# Shaping a nanobody against an algal ClpS domain

The starting design is a 116-residue nanobody modelled against a ClpS core domain-containing protein from the alga Emiliania huxleyi. It lies across two helices and a strand of the target, using all three of its binding loops (CDRs) and part of its framework.

Target sequence: MADAMPPRARAPTMDATSSARGELCSVLLMDDGFNMREYVARVLMMVCELSESEADRLMMQAHWEYSSVVGTWERPVAQHICDGLKQAGLHAAIQPESAIQTDSDEPS

Starting nanobody: EVQLVESGGGQVETGGSLRLSCQASGSGLGPRRNAWFRQRPGKEREFVATIGSRNSYITYGSSVKGRFTISRDNAKSTVYLQMNSLKPEDTAVYYCYASNNRLNSWGQGTQVTVSS

Folding the sequences together gives this model.
């Protein structure tokens, strides 16, 4: 029950915890050469609800590794977050969890 | 872990209004993005609206834009969905959603029925 899997097409009278799954998507932040690091971190805090330390770490990861996964959400929310990052001038994309078949072993 | 409880659903005539509430228990809403989704029987869950913890980065689904308003009251740990000009196609179970970058929480849903 600690697994925070999102609910699926369920009526309110059903148990929503174990059988409710949506399509989860990761939001990626990609490095860009135009935005100041402080600005990027602030955008991550505001749009993605990250702490300052998490935003700094993910921003620096994108800088050094060319991308970082800033979080995983239900597809519609992930898309809106990605669009918010883009509207703030950042380079972002979404990646469906169903398309990630390799080494993501961590519970999210 | 946060638990979300929706309320305010019910039956209303076409053109009417309802206000849904979603109250977070425990530590409250916290620094989490909130959203409303809805689902008709037999249909896929549909995005309705989302709002950031600082009352910014608000977006609506195209079918509800201009008619629905999402808002957040941090003092009451409550997210609202004001639904105006309701149509029969708005009939659904409405779900509250809260997330940070790792954890997603859903409410149990509240039924909204819009009669002709």
């Amino acid at each position: 029950m600690a697994d925070a899997m999102p609910p699926r097409a369920r009526a309110p009278t059903m148990d929503a915890t174990s059988s409710a799954r949506g399509e989860l998507c990761s939001v990626l932040l990609m490095d860009d050469g135009f935005n100041m690091r402080e600005y990027v971190a602030r955008v991550l805090m505001m749009v993605c609800e990250l702490s300052e330390s998490e935003a700094d770490r993910l921003m620096m990861q994108a800088h050094w590794e060319y991308s970082s996964v800033v979080g995983t959400w239900e597809r519609p929310v992930a898309q809106h977050i990605c669009d918010g990052l883009k509207q703030a001038g950042l380079h972002a994309a979404i990646q469906p969890e169903s398309a990630i078949q390799t080494d993501s072993d961590e519970p999210s | 872990e946060v638990q979300l409880v929706e309320s305010g659903g019910g039956q209303v005539e076409t053109g009417g209004s309802l206000r849904l509430s979603c109250q977070a228990s425990g530590s409250g809403l916290g620094p989490r993005r909130n959203a409303w989704f809805r689902q008709r029987p037999g249909k896929e869950r549909e995005f309705v609206a989302t709002i950031g913890s600082r009352n910014s980065y608000i977006t609506y689904g195209s079918s509800v834009k201009g008619r629905f308003t999402i808002s957040r009251d941090n003092a009451k740990s409550t997210v609202y969905l004001q639904m105006n000009s309701l149509k029969p196609e708005d009939t659904a179970v409405y779900y509250c959603y809260a997330s940070n970058n790792r954890l997603n929480s859903w409410g149990q849903g509240t039924q909204v029925t819009v009669s002709s």

Residues are numbered sequentially along each chain, with no antibody numbering scheme. In the nanobody's CDR3, Tyr97, Asn100 and Asn101 hydrogen-bond to the target strand running from Val70 to Glu74. CDR2 meets the end of a target helix at Met45 to Val47 and the nearby loop residue Glu49. The other target helix, bearing Pro76, Val77, His80 and Ile81, rests against the nanobody's Arg33, Phe37, Phe47, Thr50 and Thr59.

All structures and binding outcomes here are computational estimates, and none has been measured. Each variant is compared with the parent sequence, the best design up to that point.

## 1. N101R

What happens when Asn101 in CDR3 becomes arginine?

Prediction: N101R ranks lower than the parent sequence. Asn101 lies against target Leu50 and hydrogen-bonds to the target backbone at Val70 and Thr72. A compact, neutral amide may suit this strand better than a long, charged side chain, although the variant cannot be placed reliably enough to tell.

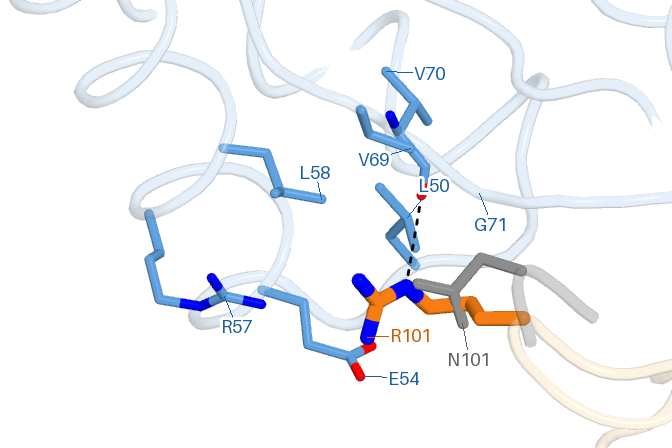
N101R is shown with the old side chain in gray, the new one in orange, and target residues including Leu50 and Val70 in blue. Dashes in these pictures mark polar contacts in a single prediction; the discussion ignores those that don't recur across predictions.

## 2. R32E and Y57F

How does the nanobody fare with R32E in CDR1 and Y57F in CDR2?

Prediction: The pair is disfavored by the calculation. In the parent, Arg32 grazes target Glu49, and Tyr57 rests on target Met46 and Val47. A glutamate near Glu49 could be repelled, but the variant's position is uncertain, and the charge reversal cannot be separated from the loss of the tyrosine hydroxyl.

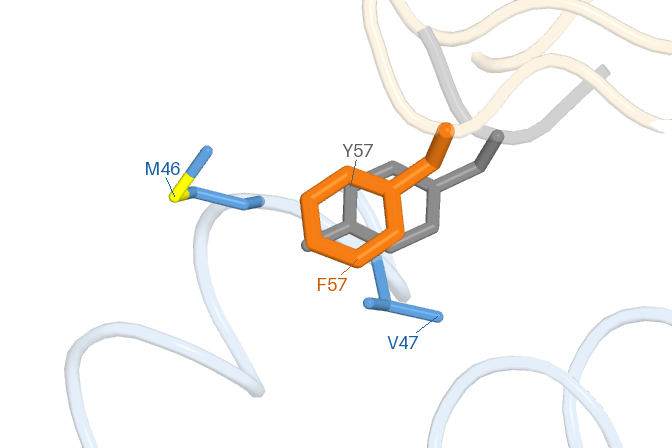
Y57F appears beside target Met46 and Val47.

## 3. T50Y and G52H

What do two aromatic side chains, from T50Y and G52H, do in CDR2?

Prediction: This variant comes out behind. Thr50 sits against target His80, while Gly52 just reaches target Glu49. No dependable arrangement emerges with the two rings, perhaps because one or both are too bulky.

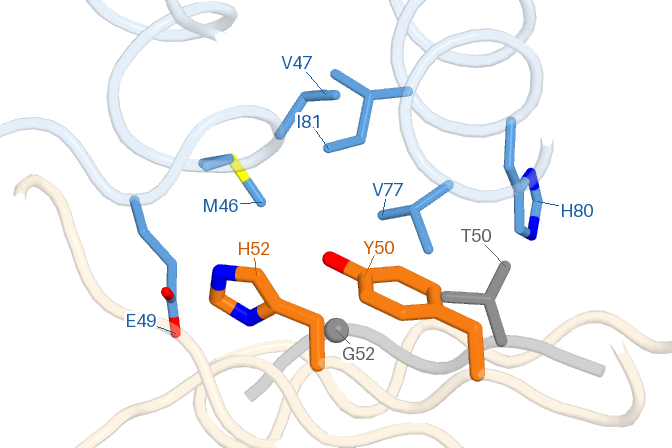
T50Y and G52H are shown near target Val47, Glu49, His80 and Ile81.

## 4. R32Y and N101R

What if R32Y in CDR1 accompanies N101R?

Prediction: Predicted affinity is lower. The mutations replace Arg32, marginally in contact with target Glu49, and Asn101, bonded to the target strand. The new contacts are unresolved, but Tyr32 evidently does not make up for Arg101.

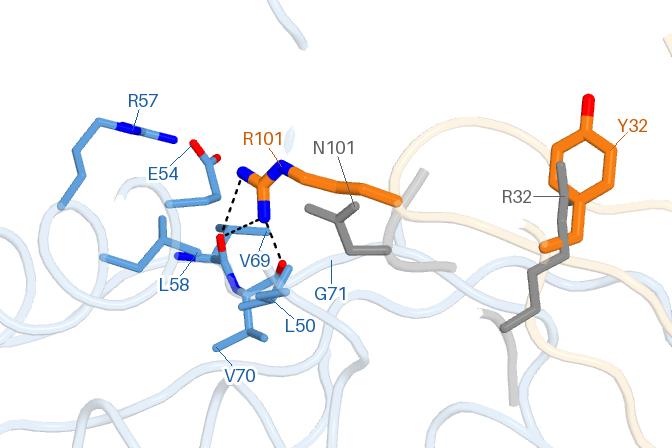
N101R and R32Y are drawn with target Leu50, Arg57, Leu58 and Val70.

## 5. G52R and S99N

How do G52R in CDR2 and S99N in CDR3 compare with the parent?

Prediction: Together they rank lower. Gly52 and Ser99 only brush the target, at Glu49 and Trp73 respectively. Arginine could in principle pair with Glu49, but the variant finds no convincing fit, and either mutation could be responsible.

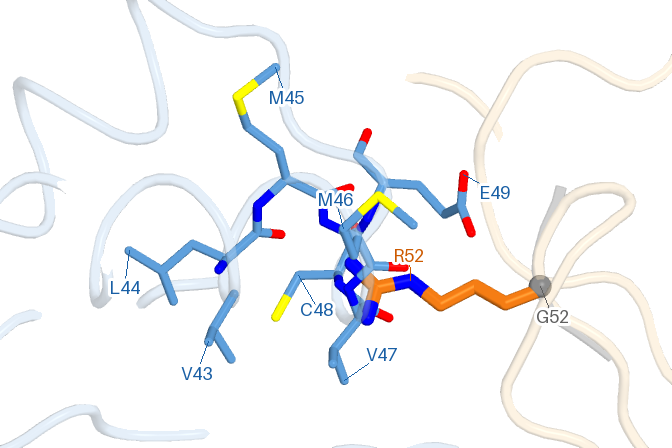
G52R is laid onto the parent's pose beside the target stretch from Val43 to Glu49.

## 6. G52S

What does the smaller CDR2 change G52S do alone?

Prediction: It is disfavored, so the starting design remains the parent. The glycine's faint contact with target Glu49 does not explain the result, and the serine's contacts cannot be assigned with confidence.

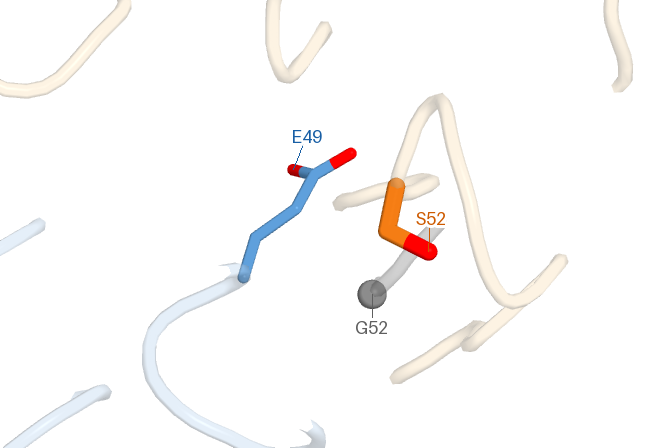
G52S is shown next to target Glu49.

## 7. R33H and N104Q

What follows from R33H in CDR1 together with N104Q in CDR3?

Prediction: The variant ranks higher and becomes the parent sequence. Arg33 leans on target Ile81. As the nanobody shifts, His33 keeps that contact, adds target Cys48 and Glu49, and hydrogen-bonds to the backbone of target Val47.

Asn104 hardly reaches the target, whereas Gln104, one carbon longer, rests on target Leu24 and bonds to the backbone of target Thr72. Both positions appear to fit more closely, so neither mutation can take sole credit.

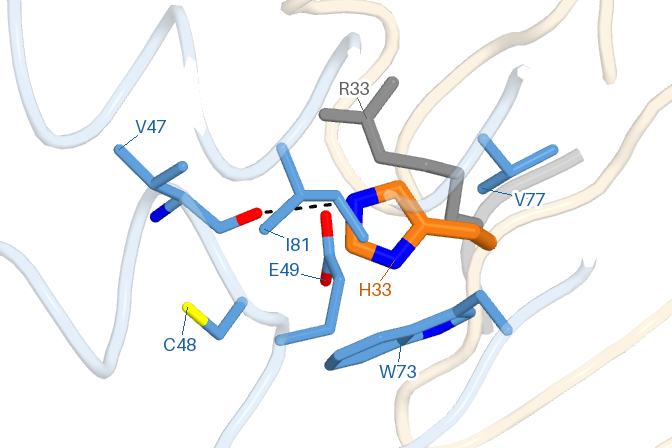
R33H is shown among target Val47, Cys48, Glu49 and Ile81.

## 8. A35G and Y57L

How does the new parent respond to A35G in CDR1 and Y57L in CDR2?

Prediction: Predicted affinity is far lower. Ala35 lightly touches target Val77, while Tyr57 covers target Met46 and Val47 and bonds through its backbone to target His80. The variant has no trustworthy placement. Glycine may loosen the nanobody's fold, or branched leucine may fit this surface poorly.

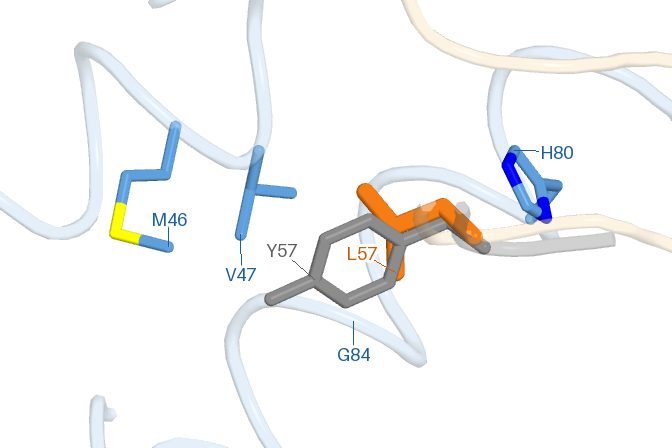
Y57L appears with target Met46, Val47, His80 and Gly84.

## 9. R54G

What is the effect of R54G, which removes a CDR2 side chain?

Prediction: The variant falls far behind. In the parent, Arg54 forms a salt bridge with target Glu49. Glycine gives up that charge pairing and makes the loop more flexible, either of which could explain why no well-defined complex is predicted.

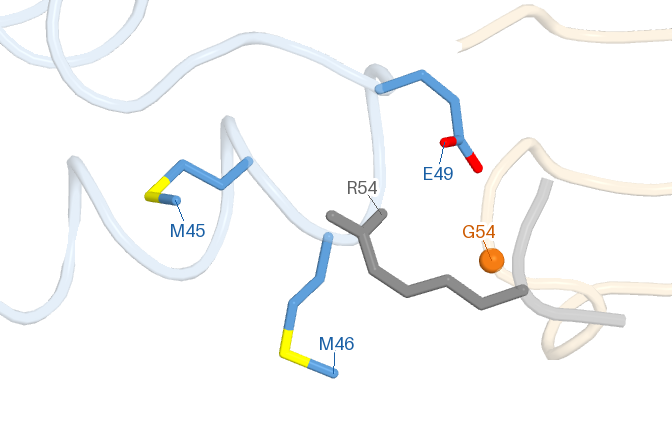
R54G is overlaid on the parent's pose near target Met45, Met46 and Glu49.

## 10. G52S and N101R

What do G52S and N101R do together in this parent?

Prediction: The variant ranks about level, and the parent is kept. Ser52, like glycine, only skims target Glu49. Arg101 retains the bonds to target Val70 and Thr72, adds one to the backbone of target Val69, and reaches target Leu58. However, it leaves target Gly71 and Trp73 and brings its positive charge close to target Arg57.

The nanobody also shifts, moving its Tyr57 from target Met46 and Val47 onto His80 and Gly84. The gains and losses plausibly cancel.

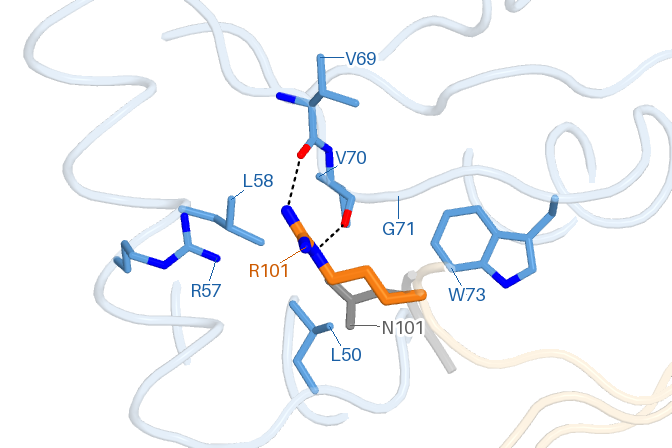
N101R is shown with target Leu50, Arg57, Leu58, Val69 and Val70.

## 11. P31I and Q104R

Where does a variant with P31I in CDR1 and Q104R in CDR3 rank?

Prediction: It ranks far lower. Pro31 contacts target Glu49, and Gln104 engages target Leu24 and the Thr72 backbone. Arginine may suit that partly nonpolar spot poorly, but the variant's geometry is uncertain and neither mutation is tested alone.

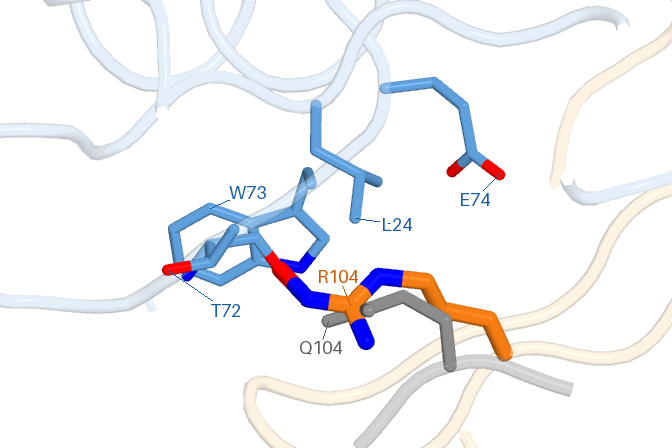
Q104R is drawn beside target Leu24, Thr72, Trp73 and Glu74.

## 12. G52S

How does G52S alone fare with His33 and Gln104 in place?

Prediction: It is favored by the calculation and carried forward. Ser52 itself still makes only glancing contact with target Glu49, so the benefit seems indirect. The nanobody resettles, with Arg54 taking over from Tyr57 on target Met46, and Tyr57 resting against target His80 instead of hydrogen-bonding to it.

The same mutation is disfavored in variant 6, so its effect depends on the surrounding sequence. Comparison with variant 10 suggests that N101R cancels the gain.

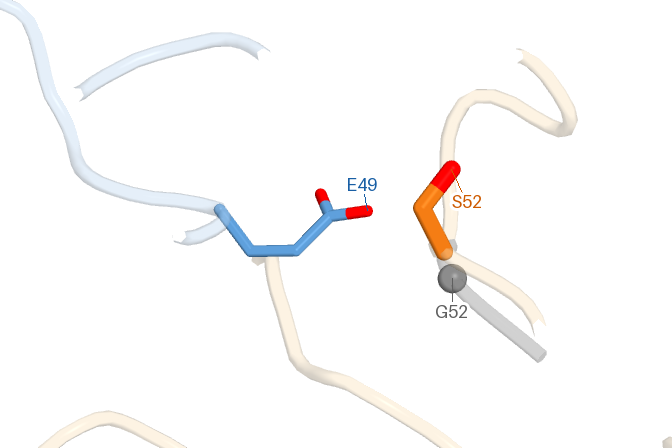
G52S appears alongside target Glu49.

## 13. N101L

What happens when N101L makes this CDR3 position hydrophobic?

Prediction: The mutation is strongly disfavored. Asn101 touches target Leu50 and Trp73 and bonds to the target backbone at Val70 and Thr72. Leucine is similar in size, but its side chain cannot hydrogen-bond, and the variant docks ambiguously. Polarity therefore seems to matter here.

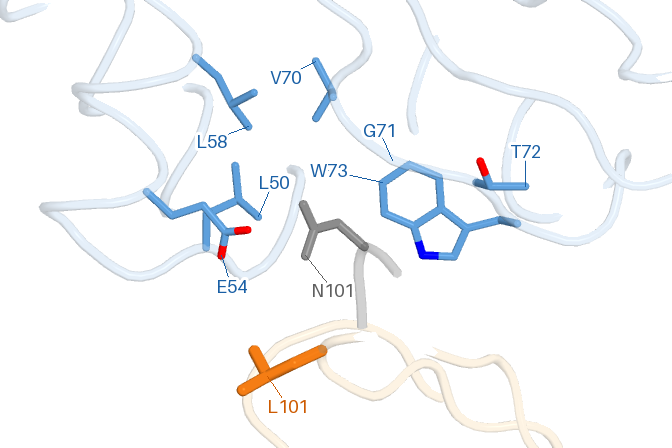
N101L is placed on the parent's pose among target Leu50, Val70, Thr72 and Trp73.

## 14. T50D and T59I

What comes of replacing two CDR2 threonines through T50D and T59I?

Prediction: Predicted affinity drops sharply. Both threonines lie against target His80, and Thr59 also hydrogen-bonds to it. Isoleucine lacks the hydroxyl, and aspartate adds a charge that may be costly to bury. Without a reliable model of the variant, either explanation remains possible.

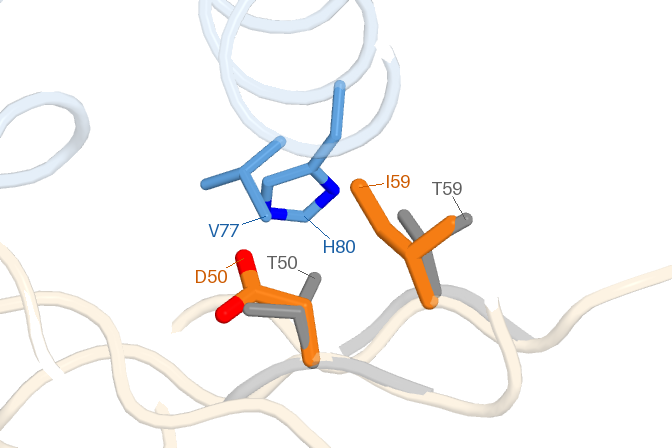
T50D and T59I are laid onto the parent's pose by target Val77 and His80.

## 15. S53G

How does S53G in CDR2 affect the ranking?

Prediction: The variant comes out ahead and is the new parent sequence. Ser53 hydrogen-bonds to target Glu49 through both side chain and backbone, and Gly53 keeps only the backbone bond. Elsewhere, the nanobody's Glu44 gains contact with target Arg21. These contacts do not clearly explain the gain, though glycine may let the loop turn with less strain.

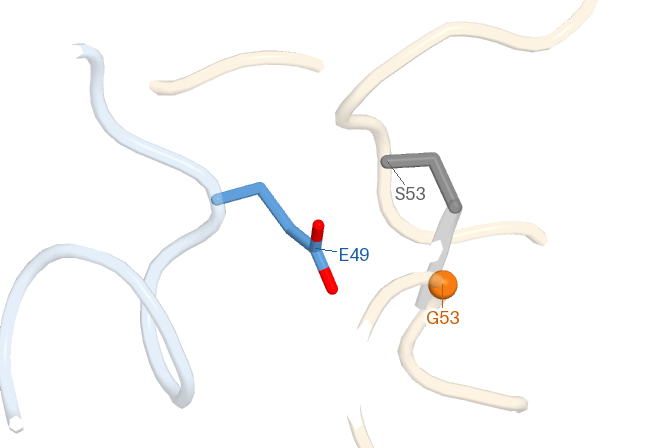
S53G is shown with target Glu49.

## 16. P31I and Y57S

What results from pairing P31I in CDR1 with Y57S in CDR2?

Prediction: Predicted affinity is higher, and both mutations are kept. In the parent, Tyr57 lies on target His80 and Gly84 and bonds to target Gln87. Ser57 instead hydrogen-bonds to His80 through both its backbone and its hydroxyl.

Ile31 loses the proline's contact with target Glu49, but Arg32 settles against that residue as the nanobody shifts. His33 moves its hydrogen bond from the backbone of target Val47 to that of Cys48, and trades target Val77 for Trp73. A small polar residue seems to suit His80, though the rearranged CDR1 may contribute too.

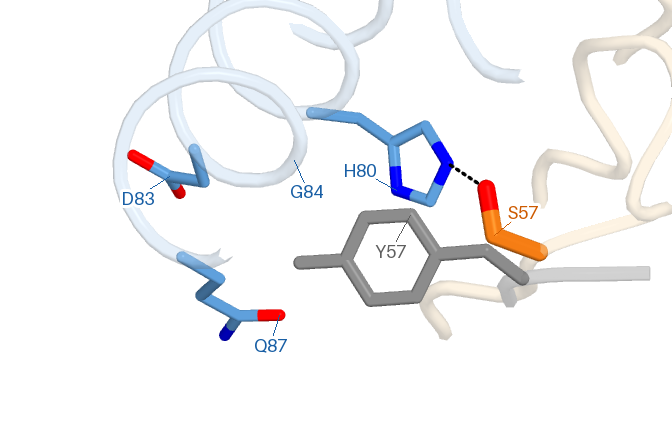
Y57S is drawn near target His80, Asp83, Gly84 and Gln87.

## 17. S52F

What does a phenyl ring, introduced by S52F, do in CDR2?

Prediction: This variant ranks far below its parent. Ser52 sits just within reach of target Val47, His80 and Ile81. Phenylalanine yields no clear binding arrangement, probably for lack of room, which would also fit the histidine and arginine variants at this position.

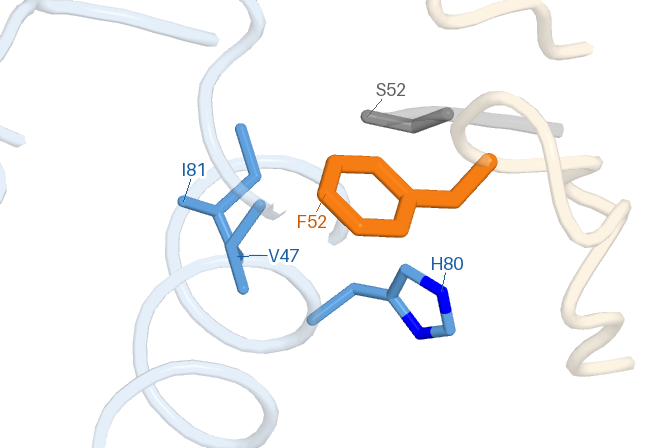
S52F is overlaid on the parent's pose among target Val47, His80 and Ile81.

## 18. S99A

What changes when S99A removes a hydroxyl from CDR3?

Prediction: Predicted affinity is essentially unchanged, and Ser99 stays. Its hydrogen bond to target Trp73 gives way to a slight touch from alanine. Asn101 also loses its bonds to target Val70 and Thr72 and its contact with Trp73. The contacts do not explain why these losses cost so little.

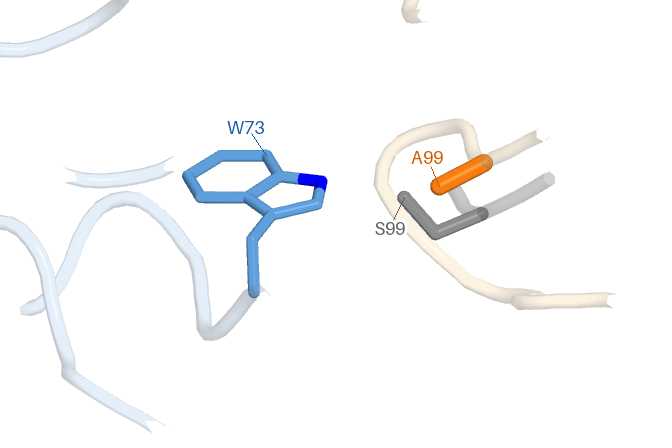
S99A appears beside target Trp73.

## 19. H33I and N101R

How does H33I in CDR1 combine with N101R in CDR3?

Prediction: The pair comes out behind and is not kept. Ile33 still meets target Trp73 and Ile81 but loses the histidine's contact and hydrogen bond with target Cys48. Arg101 bonds to the target backbone at Val69 and Val70, gives up Leu50, Thr72 and Trp73, and approaches the like-charged target Arg57. The side-chain bond to target His80 also passes from Ser57 to Ser52. Lost bonds and charge repulsion may both contribute.

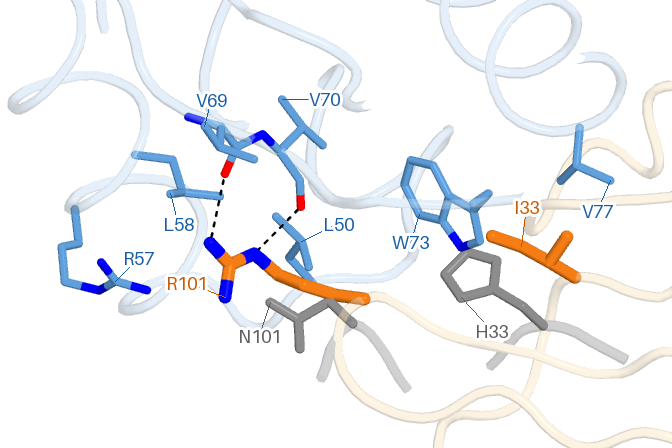
H33I and N101R are shown with target Leu50, Arg57, Val70 and Trp73.

## The resulting design

The best design is variant 16, which ranks far above the start and has a confidently predicted interface. It carries P31I, R33H, G52S, S53G, Y57S and N104Q.

Final nanobody: EVQLVESGGGQVETGGSLRLSCQASGSGLGIRHNAWFRQRPGKEREFVATISGRNSSITYGSSVKGRFTISRDNAKSTVYLQMNSLKPEDTAVYYCYASNNRLQSWGQGTQVTVSS

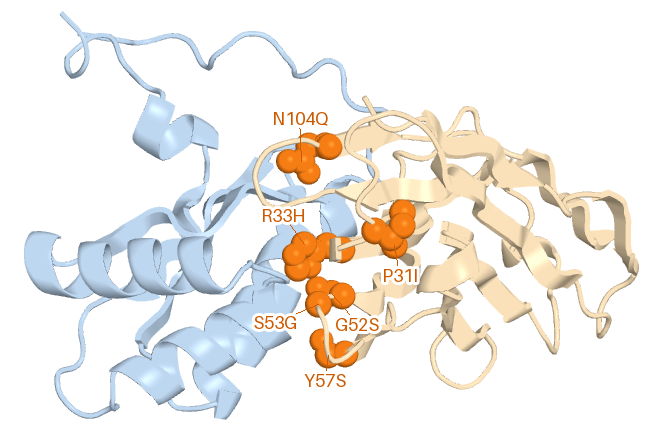
The final complex is shown with the target in pale blue, the nanobody in pale orange, and side chains that differ from the start as orange spheres.

## What does this target want from a binder?

Along the target strand from Val70 to Glu74, the predictions favor neutral, polar side chains that can hydrogen-bond to backbone, as the nanobody's Asn101 and Gln104 do. Leucine at 101 is strongly disfavored, and no variant with arginine at either position comes out ahead. The nanobody's aromatic Phe37, Phe47, Tyr97 and Trp106 cover target Glu74, Pro76 and Val77, although no variant tests them.

Around target Met45 to Glu49, the calculation favors keeping Arg54, which pairs with Glu49 and bonds to the nearby backbone. His33, introduced together with Gln104, offers both a ring for packing and a hydrogen bond. Small residues do best at nanobody positions 52 and 53: glycine at 53, and serine at 52 once His33 and Gln104 are present. Every variant with a bulky residue at 52 ranks lower.

At target His80, the favored design presents small hydroxyl-bearing side chains in Thr50, Ser57 and Thr59, though these positions are only tested in paired mutations. Overall, the predictions favor compact hydrogen-bonding residues and a positive charge beside target Glu49, while avoiding added bulk at nanobody position 52 and positive charge near target Arg57.